User: The target is a DUF493 domain-containing protein from Bacteriovoracales, possibly a single domain of it: MISELEKFKALLDDQYTWPAPYLFKFIVPSTELKTLEGMVEGNKLSEKPSKNGKYTSVSFTSVCNSSDEVIQMYQKVSTIPGILSL

The starting binder is a nanobody: EVQLVESGGGLVKPGGSLRLSCAASGRAISDKDMAWFRQAPGKEREFVSAIYMSGNIFYADSVKGRFTISRDNAKNSLYLQMNSLRAEDTAVYYCAALSLGIISLGGGLYPYWGQGTLVTVSS

Here is the predicted structure of the unmutated complex.
């Protein structure tokens, strides 16, 4: 039986030949930006605050060696309250 | 496994309103992150709105303030209320589902999709 996680990995493996650059995009409450920055250290971040400053759009490209690395990043940042992984 | 069927599309004049429905079967949507995407002729599929399993809601800037996403767990359905429609809202609208807390802006990471419903906004 194929789990939903396995279906997600298969979609990634169909779209990428690893290692490959993967573009990560997040919308994070601006109060949590430092937490996100700590989790993704070593990347050149593009940060764009929302019009009212409550949220910040963060994007960066990271070379991932497998679909597992992509999933691990999403799982790590998902612990941040109010974060949206795009 | 979940199966998704969109409905409610049609022809509407600018400034008008439509309500799209996405009926789910096979699994409850209460344990899914649900999203609406749209694809206009000759354009890339684009994100419209999402409602996470947690209840958190996110809108693309282009629709914020005009569209409202909602779900009804008892009817196992996702909705998109579209008000103040514009010509640029013309597209096939798709419902998609995932349960990993991910929106995936391009939509390429969603394992479950509906067939789409056409919305045409024209004078």
């Amino acid at each position: 039986m194929i789990s939903e996680l396995e279906k997600f990995k298969a979609l990634l493996d169909d779209q990428y030949t690893w290692p490959a650059p993967y573009l990560f995009k997040f919308i994070v409450p601006s109060t949590e930006l430092k937490t996100l920055e700590g989790m993704v250290e070593g990347n050149k971040l593009s940060e764009k605050p929302s019009k009212n400053g409550k949220y910040t759009s963060v994007s960066f490209t990271s070379v991932c060696n497998s679909s597992d690395e992509v999933i691990q990043m999403y799982q790590k940042v998902s612990t941040i309250p109010g974060i949206l992984s795009l | 496994e979940v199966q998704l069927v969109e409905s409610g599309g049609g022809l509407v004049k600018p400034g008008g309103s439509l309500r799209l429905s996405c009926a789910a079967s096979g699994r409850a949507i209460s344990d899914k992150d649900m999203a609406w995407f749209r694809q206009a002729p000759g354009k890339e599929r684009e994100f419209v709105s999402a409602i996470y399993m947690s209840g958190n809601i996110f809108y693309a800037d282009s629709v914020k303030g005009r569209f409202t996403i909602s779900r009804d767990n008892a009817k196992n359905s996702l909705y998109l209320q579209m008000n103040s429609l514009r010509a640029e809202d013309t597209a096939v609208y798709y419902c998609a589902a995932l349960s990993l807390g991910i929106i995936s802006l391009g939509g390429g990471l969603y394992p479950y999709w509906g067939q789409g419903t056409l919305v045409t906004v024209s004078s």

Where do they meet?

Expert: The site combines target helix residues, including E4, L5, K7, F8, I71 and Y74, with strand residues such as F26 and I27 and the terminal loop from I83 to L86. The nanobody reaches it mainly through CDR3. Numbering is sequential along each chain and follows no antibody scheme. All structures and shifts in binding here are computed, and none is confirmed by measurement.

User: Each round builds on the template, the best design so far. What does K32Y+S104D do?

Expert: Predicted affinity increases greatly, and this becomes the template. In CDR1, Y32 replaces a salt bridge to target E4 with packing and a hydrogen bond. In CDR3, S104 only grazes target L86, whereas D104 rests against target S85. The pose also shifts, giving binder R27 a salt bridge to E4 and rearranging the CDR2 contacts. Neither change can be credited alone.

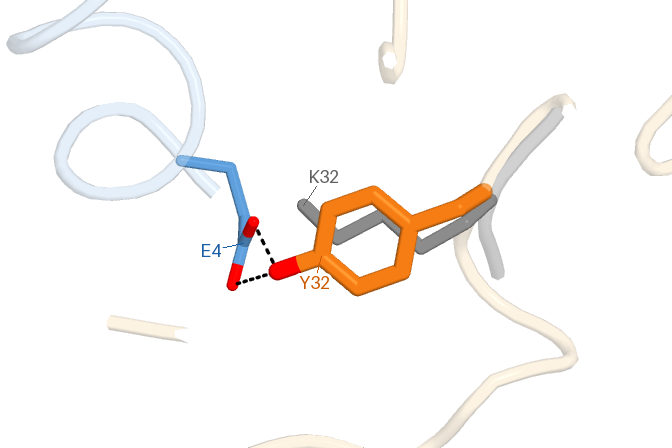
K32Y beside target E4, with the old binder laid onto the new pose; the old side chain is gray, the new one orange and target residues blue. The close-ups each come from a single predicted structure, whose polar contacts are dashed; only those that persist from model to model count as bonds in the text.

User: What about R27Y+L98Y+Y112Q?

Expert: It ranks far lower, so the template stays. There, binder R27 pairs with target E4, while L98 and Y112 in CDR3 lie against target F8 and K7 respectively. Losing the charge or crowding F8 could matter, but the variant has no reliable pose to inspect.

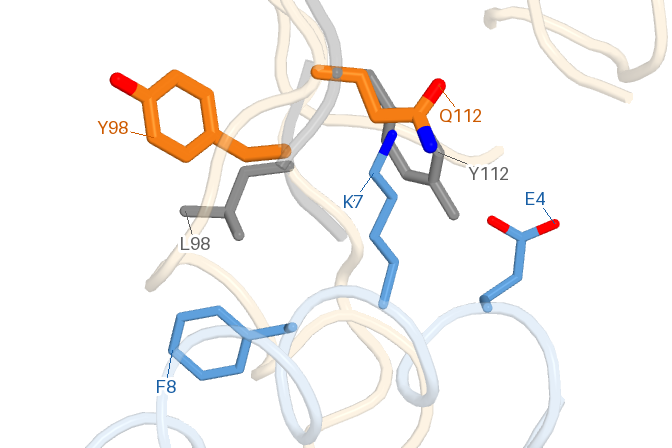
Y112Q and L98Y laid onto the earlier pose, near target E4, K7 and F8.

User: And L98S+I103L?

Expert: This is expected to be a much weaker binder, and its placement is uncertain. Serine offers little to replace leucine's nonpolar contact with target F8. Binder I103 sits against target L84 and forms a backbone hydrogen bond with S85, an arrangement that different branching might disturb.

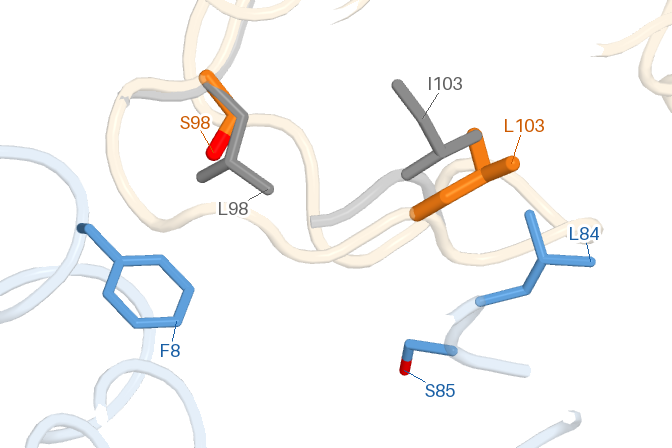
I103L and L98S laid onto the earlier pose, near target F8, L84 and S85.

User: How does F58L+S99A fare?

Expert: It ranks higher, and both changes carry forward. In CDR2, F58 leans on target L84, while L58 only brushes I27, L84 and L86. In CDR3, A99 settles against target E4, which serine scarcely reaches. That closer fit may offset the looser CDR2 contact, though the effects are not separated.

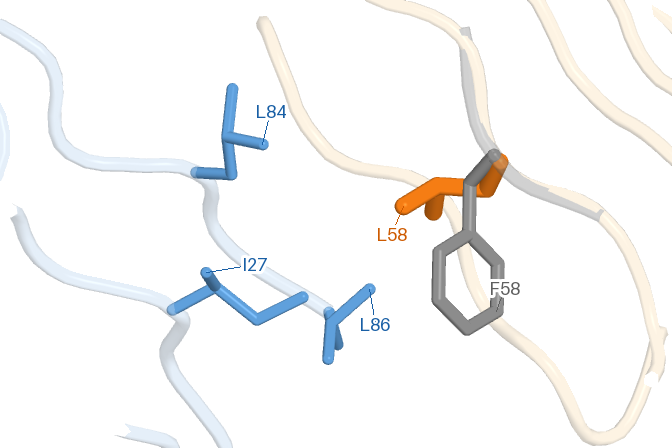
F58L near target I27, L84 and L86, with the old binder laid onto the new pose.

User: What happens with N56Y+I102V+L109F?

Expert: Predicted affinity decreases sharply. In the template, binder N56 meets target L84, I102 meets F8, Y74 and S85, and L109 meets F8, L11 and L12. Resizing the side chains around F8 may spoil their fit, but no dependable pose is available to confirm this.

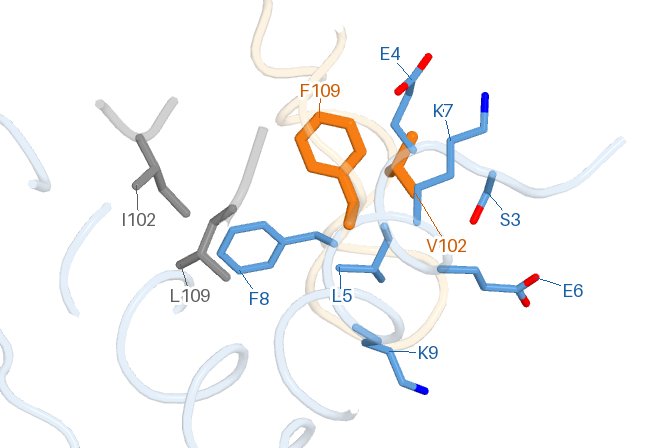
I102V and L109F laid onto the earlier pose, beside target S3 through K9.

User: And Y32R+A99N?

Expert: The pair ranks far lower. Binder R32 forms a salt bridge with target E4, which Y32 hardly contacts in this template. N99 keeps alanine's packing against E4 and adds a backbone hydrogen bond. These contacts do not explain the drop.

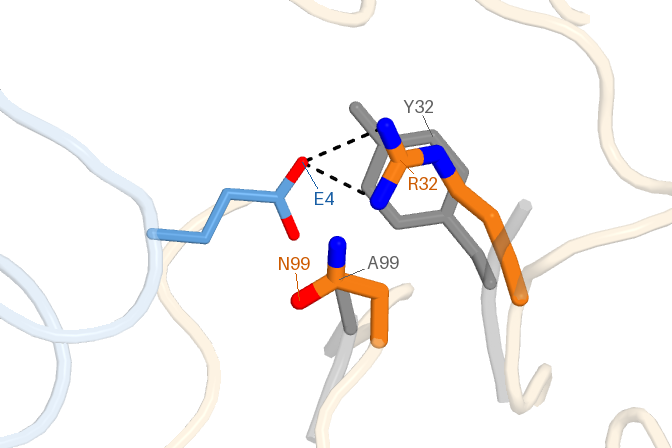
A99N and Y32R beside target E4.

User: What does I102M+P111E give?

Expert: A much weaker binder is expected, with no trustworthy pose. Flexible methionine replaces a branched side chain against target F8, Y74 and S85. Glutamate replaces the CDR3 proline lying on target K7 and L11, which might loosen the loop and put a charge near nonpolar surface.

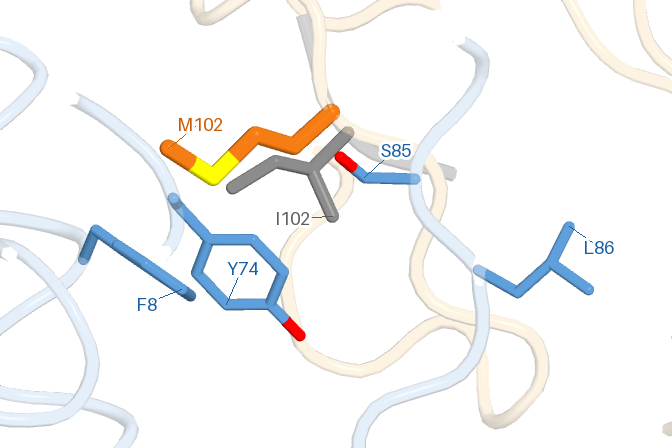
I102M with target F8, Y74, S85 and L86.

User: How about L98F+L105Y+G108L?

Expert: Predicted affinity decreases greatly. In the template's CDR3, L98 contacts target F8, L105 contacts L86, and the G108 backbone hydrogen-bonds to Q15. Every replacement is bulkier, so crowding is plausible, although the variant cannot be placed with confidence.

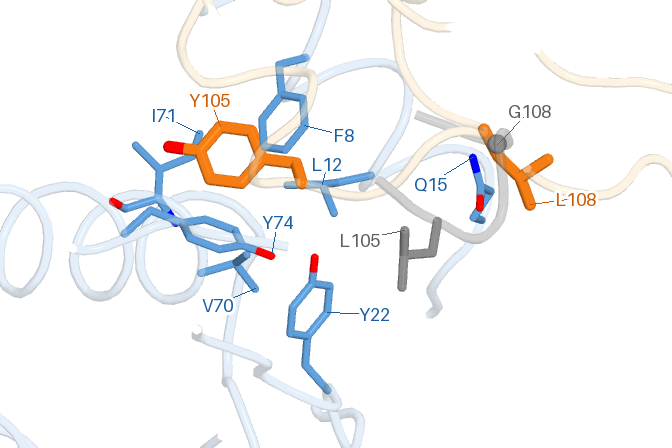
L105Y and G108L laid onto the earlier pose, with target residues including F8, Q15 and Y74.

User: What about Y52T+N56S+L58H?

Expert: This is expected to be a stronger binder and becomes the template. Beforehand, Y52 and N56 in CDR2 both lie against target L84, and Y52 hydrogen-bonds to the S85 backbone. The smaller T52 and S56 make no lasting target contact, while H58 packs against L84, which L58 only skims. Binder D31 also gains contact with target E4, and A99 with L5. A trimmer CDR2 may let the other loops seat better.

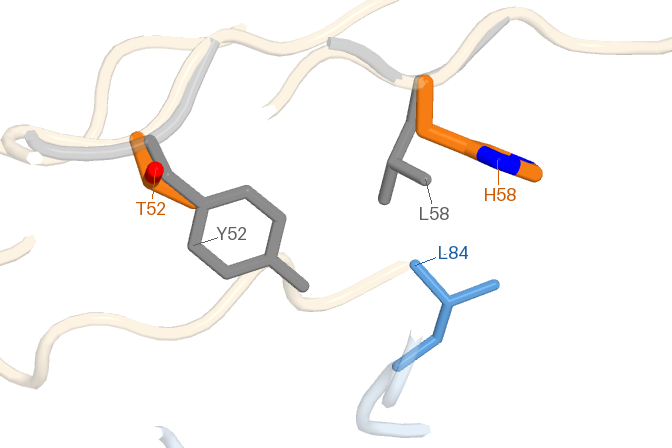
L58H and Y52T near target L84, with the old binder laid onto the new pose.

User: And L98I+G101S?

Expert: It ranks far lower. In CDR3, position 98 still contacts target F8, and 101 still only grazes S78. Nearby, binder L100 trades target I71 for Q75 and A99 loses L5, while R27 and Y32 gain polar bonds to E4. Poorer nonpolar packing may be responsible, but contacts at the changed positions offer no explanation.

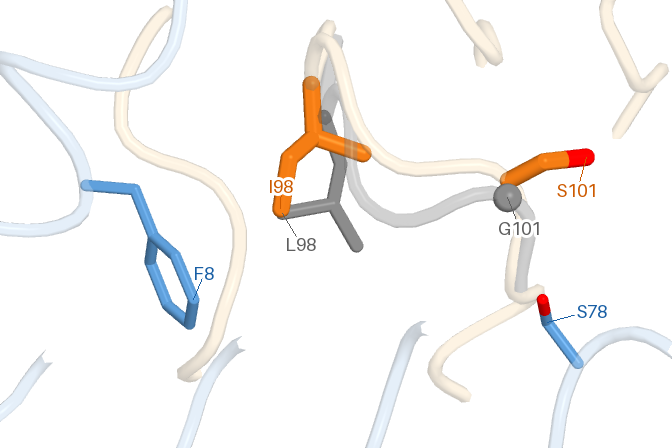
L98I and G101S with target F8 and S78.

User: What follows from G101A+Y112N?

Expert: Predicted affinity decreases steeply, and the pose is unresolved. The binder gives up the aromatic ring resting on target K7. G101 has little contact with target S78, but glycine may allow a backbone shape that alanine resists.

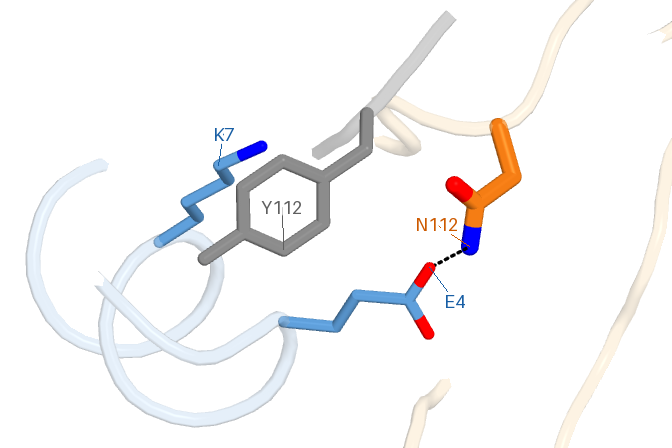
Y112N beside target E4 and K7.

User: How does G101R+D104L+L109Y compare?

Expert: It is expected to be a far weaker binder. Leucine cannot reproduce any side-chain hydrogen bonding from D104 to target S85, tyrosine adds bulk where L109 meets target F8 and Y74, and arginine replaces the tiny glycine near S78. Without a reliable pose, each remains only a possible cause.

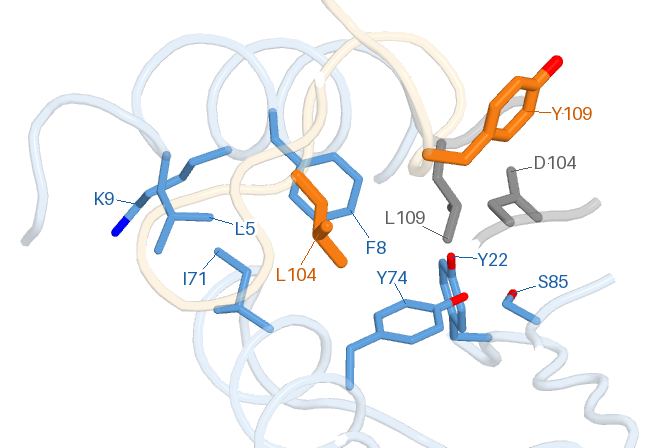
L109Y and D104L laid onto the earlier pose, with target residues including F8, Y74 and S85.

User: And L109F+P111A?

Expert: This variant ranks much lower. F109 keeps leucine's contacts with target F8 and Y74. A111 retains the packing and backbone hydrogen bond to target K7 but loses proline's contact with F8. Binder E1 also loses its salt bridge to K7, while R27 gains one to E4. Proline's shape may matter, though the larger ring at 109 could contribute too.

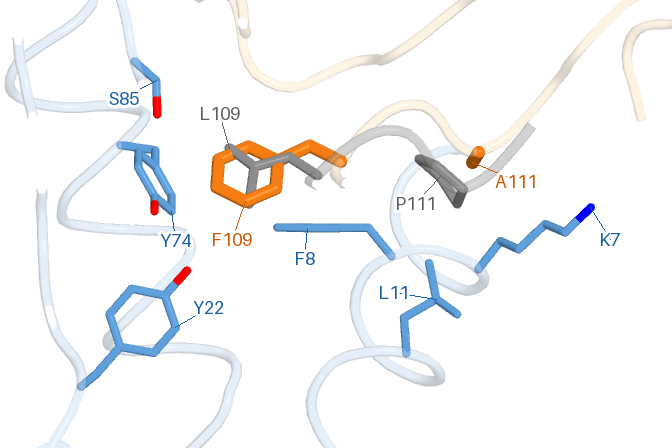
L109F and P111A with target residues including K7, F8 and Y74.

User: What does A99N+L105N+G106F do?

Expert: Predicted affinity decreases by a wide margin. N99 only brushes target E4 and L5, where alanine packs. N105 preserves the backbone hydrogen bond with target S85 but loses leucine's packing against L84 and L86. F106 reaches L86 better than glycine does, apparently without making up the difference.

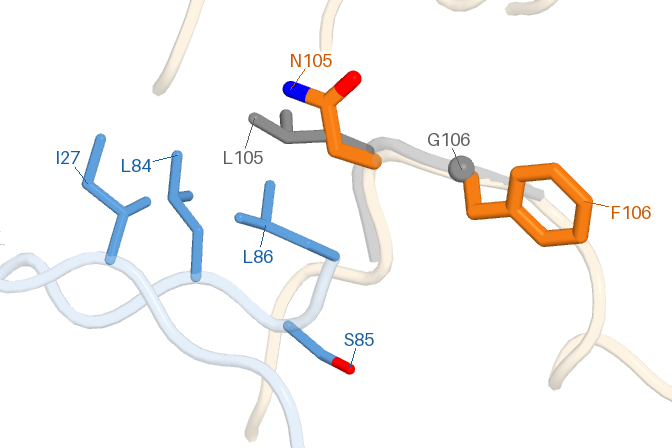
L105N and G106F with target I27, L84, S85 and L86.

User: How about H58D+P111W+Y112E?

Expert: It ranks far lower and has no convincing pose. In the template, H58 lies against target L84, P111 against K7 and F8, and Y112 against K7. Aspartate may suit the nonpolar L84 poorly, and tryptophan may crowd the helix. Any attraction between glutamate and K7 fails to rescue the combination.

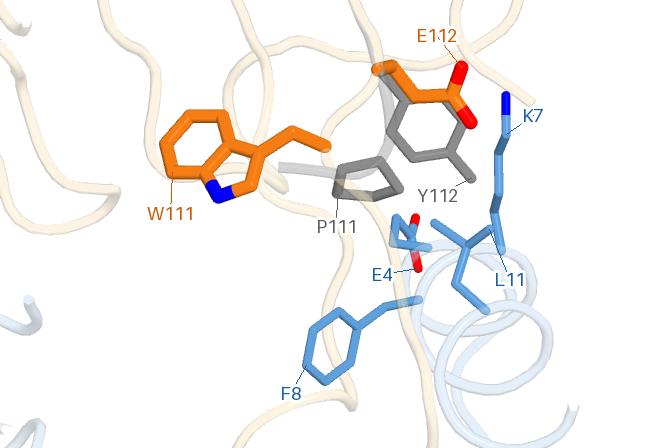
P111W and Y112E laid onto the earlier pose, near target E4, K7, F8 and L11.

User: And L100G+L109F?

Expert: A much weaker binder is expected, again with uncertain placement. Glycine removes the CDR3 side chain that spans target L5, F8, I71 and Y74, probably leaving a gap. Phenylalanine simultaneously enlarges position 109 beside F8 and Y74, so the loss cannot be assigned to L100G alone.

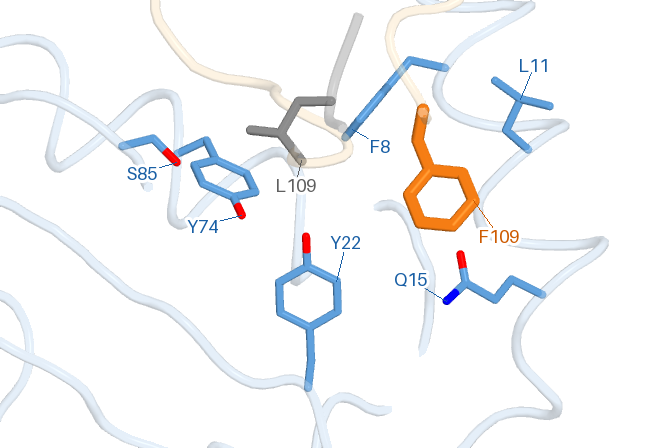
L109F laid onto the earlier pose, with target residues including F8, L11 and Y74.

User: Which design ranks highest overall?

Expert: The one carrying K32Y+Y52T+N56S+F58H+S99A+S104D, with position 58 passing through leucine on the way. It is expected to be a much stronger binder than the start, and its interface is predicted with confidence.

Its sequence is: EVQLVESGGGLVKPGGSLRLSCAASGRAISDYDMAWFRQAPGKEREFVSAITMSGSIHYADSVKGRFTISRDNAKNSLYLQMNSLRAEDTAVYYCAALALGIIDLGGGLYPYWGQGTLVTVSS

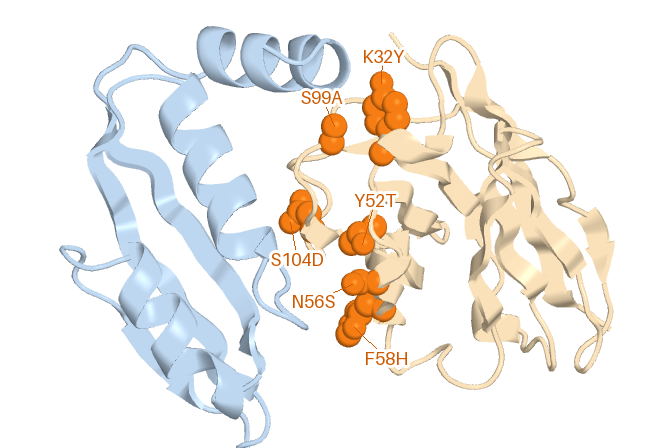
The whole final complex, with the target pale blue, the binder pale orange and side chains that differ from the start as orange spheres.

User: What does this target want from a binder?

Expert: The predictions favor a closely fitted, largely aliphatic CDR3. Binder L98, L100, L109 and P111 surround target F8, while L100, I102 and L109 meet Y74. Along the target's terminal loop, binder I103 and L105 combine nonpolar packing with backbone hydrogen bonds to S85, which D104 also hydrogen-bonds.

At the edges, the favored design puts Y32 and a small A99 against target E4, and E1, P111 and Y112 against K7. Its CDR2 has small residues at 52 and 56, with H58 on target L84.

The predictions disfavor combinations that put aromatic rings at 98 or 109, strip the leucine from 100 or 105, or replace G101, I102, P111 or Y112. Extra polar bonds to target E4 do not reliably raise predicted affinity. Because every round combines changes, these preferences for individual positions remain inferences.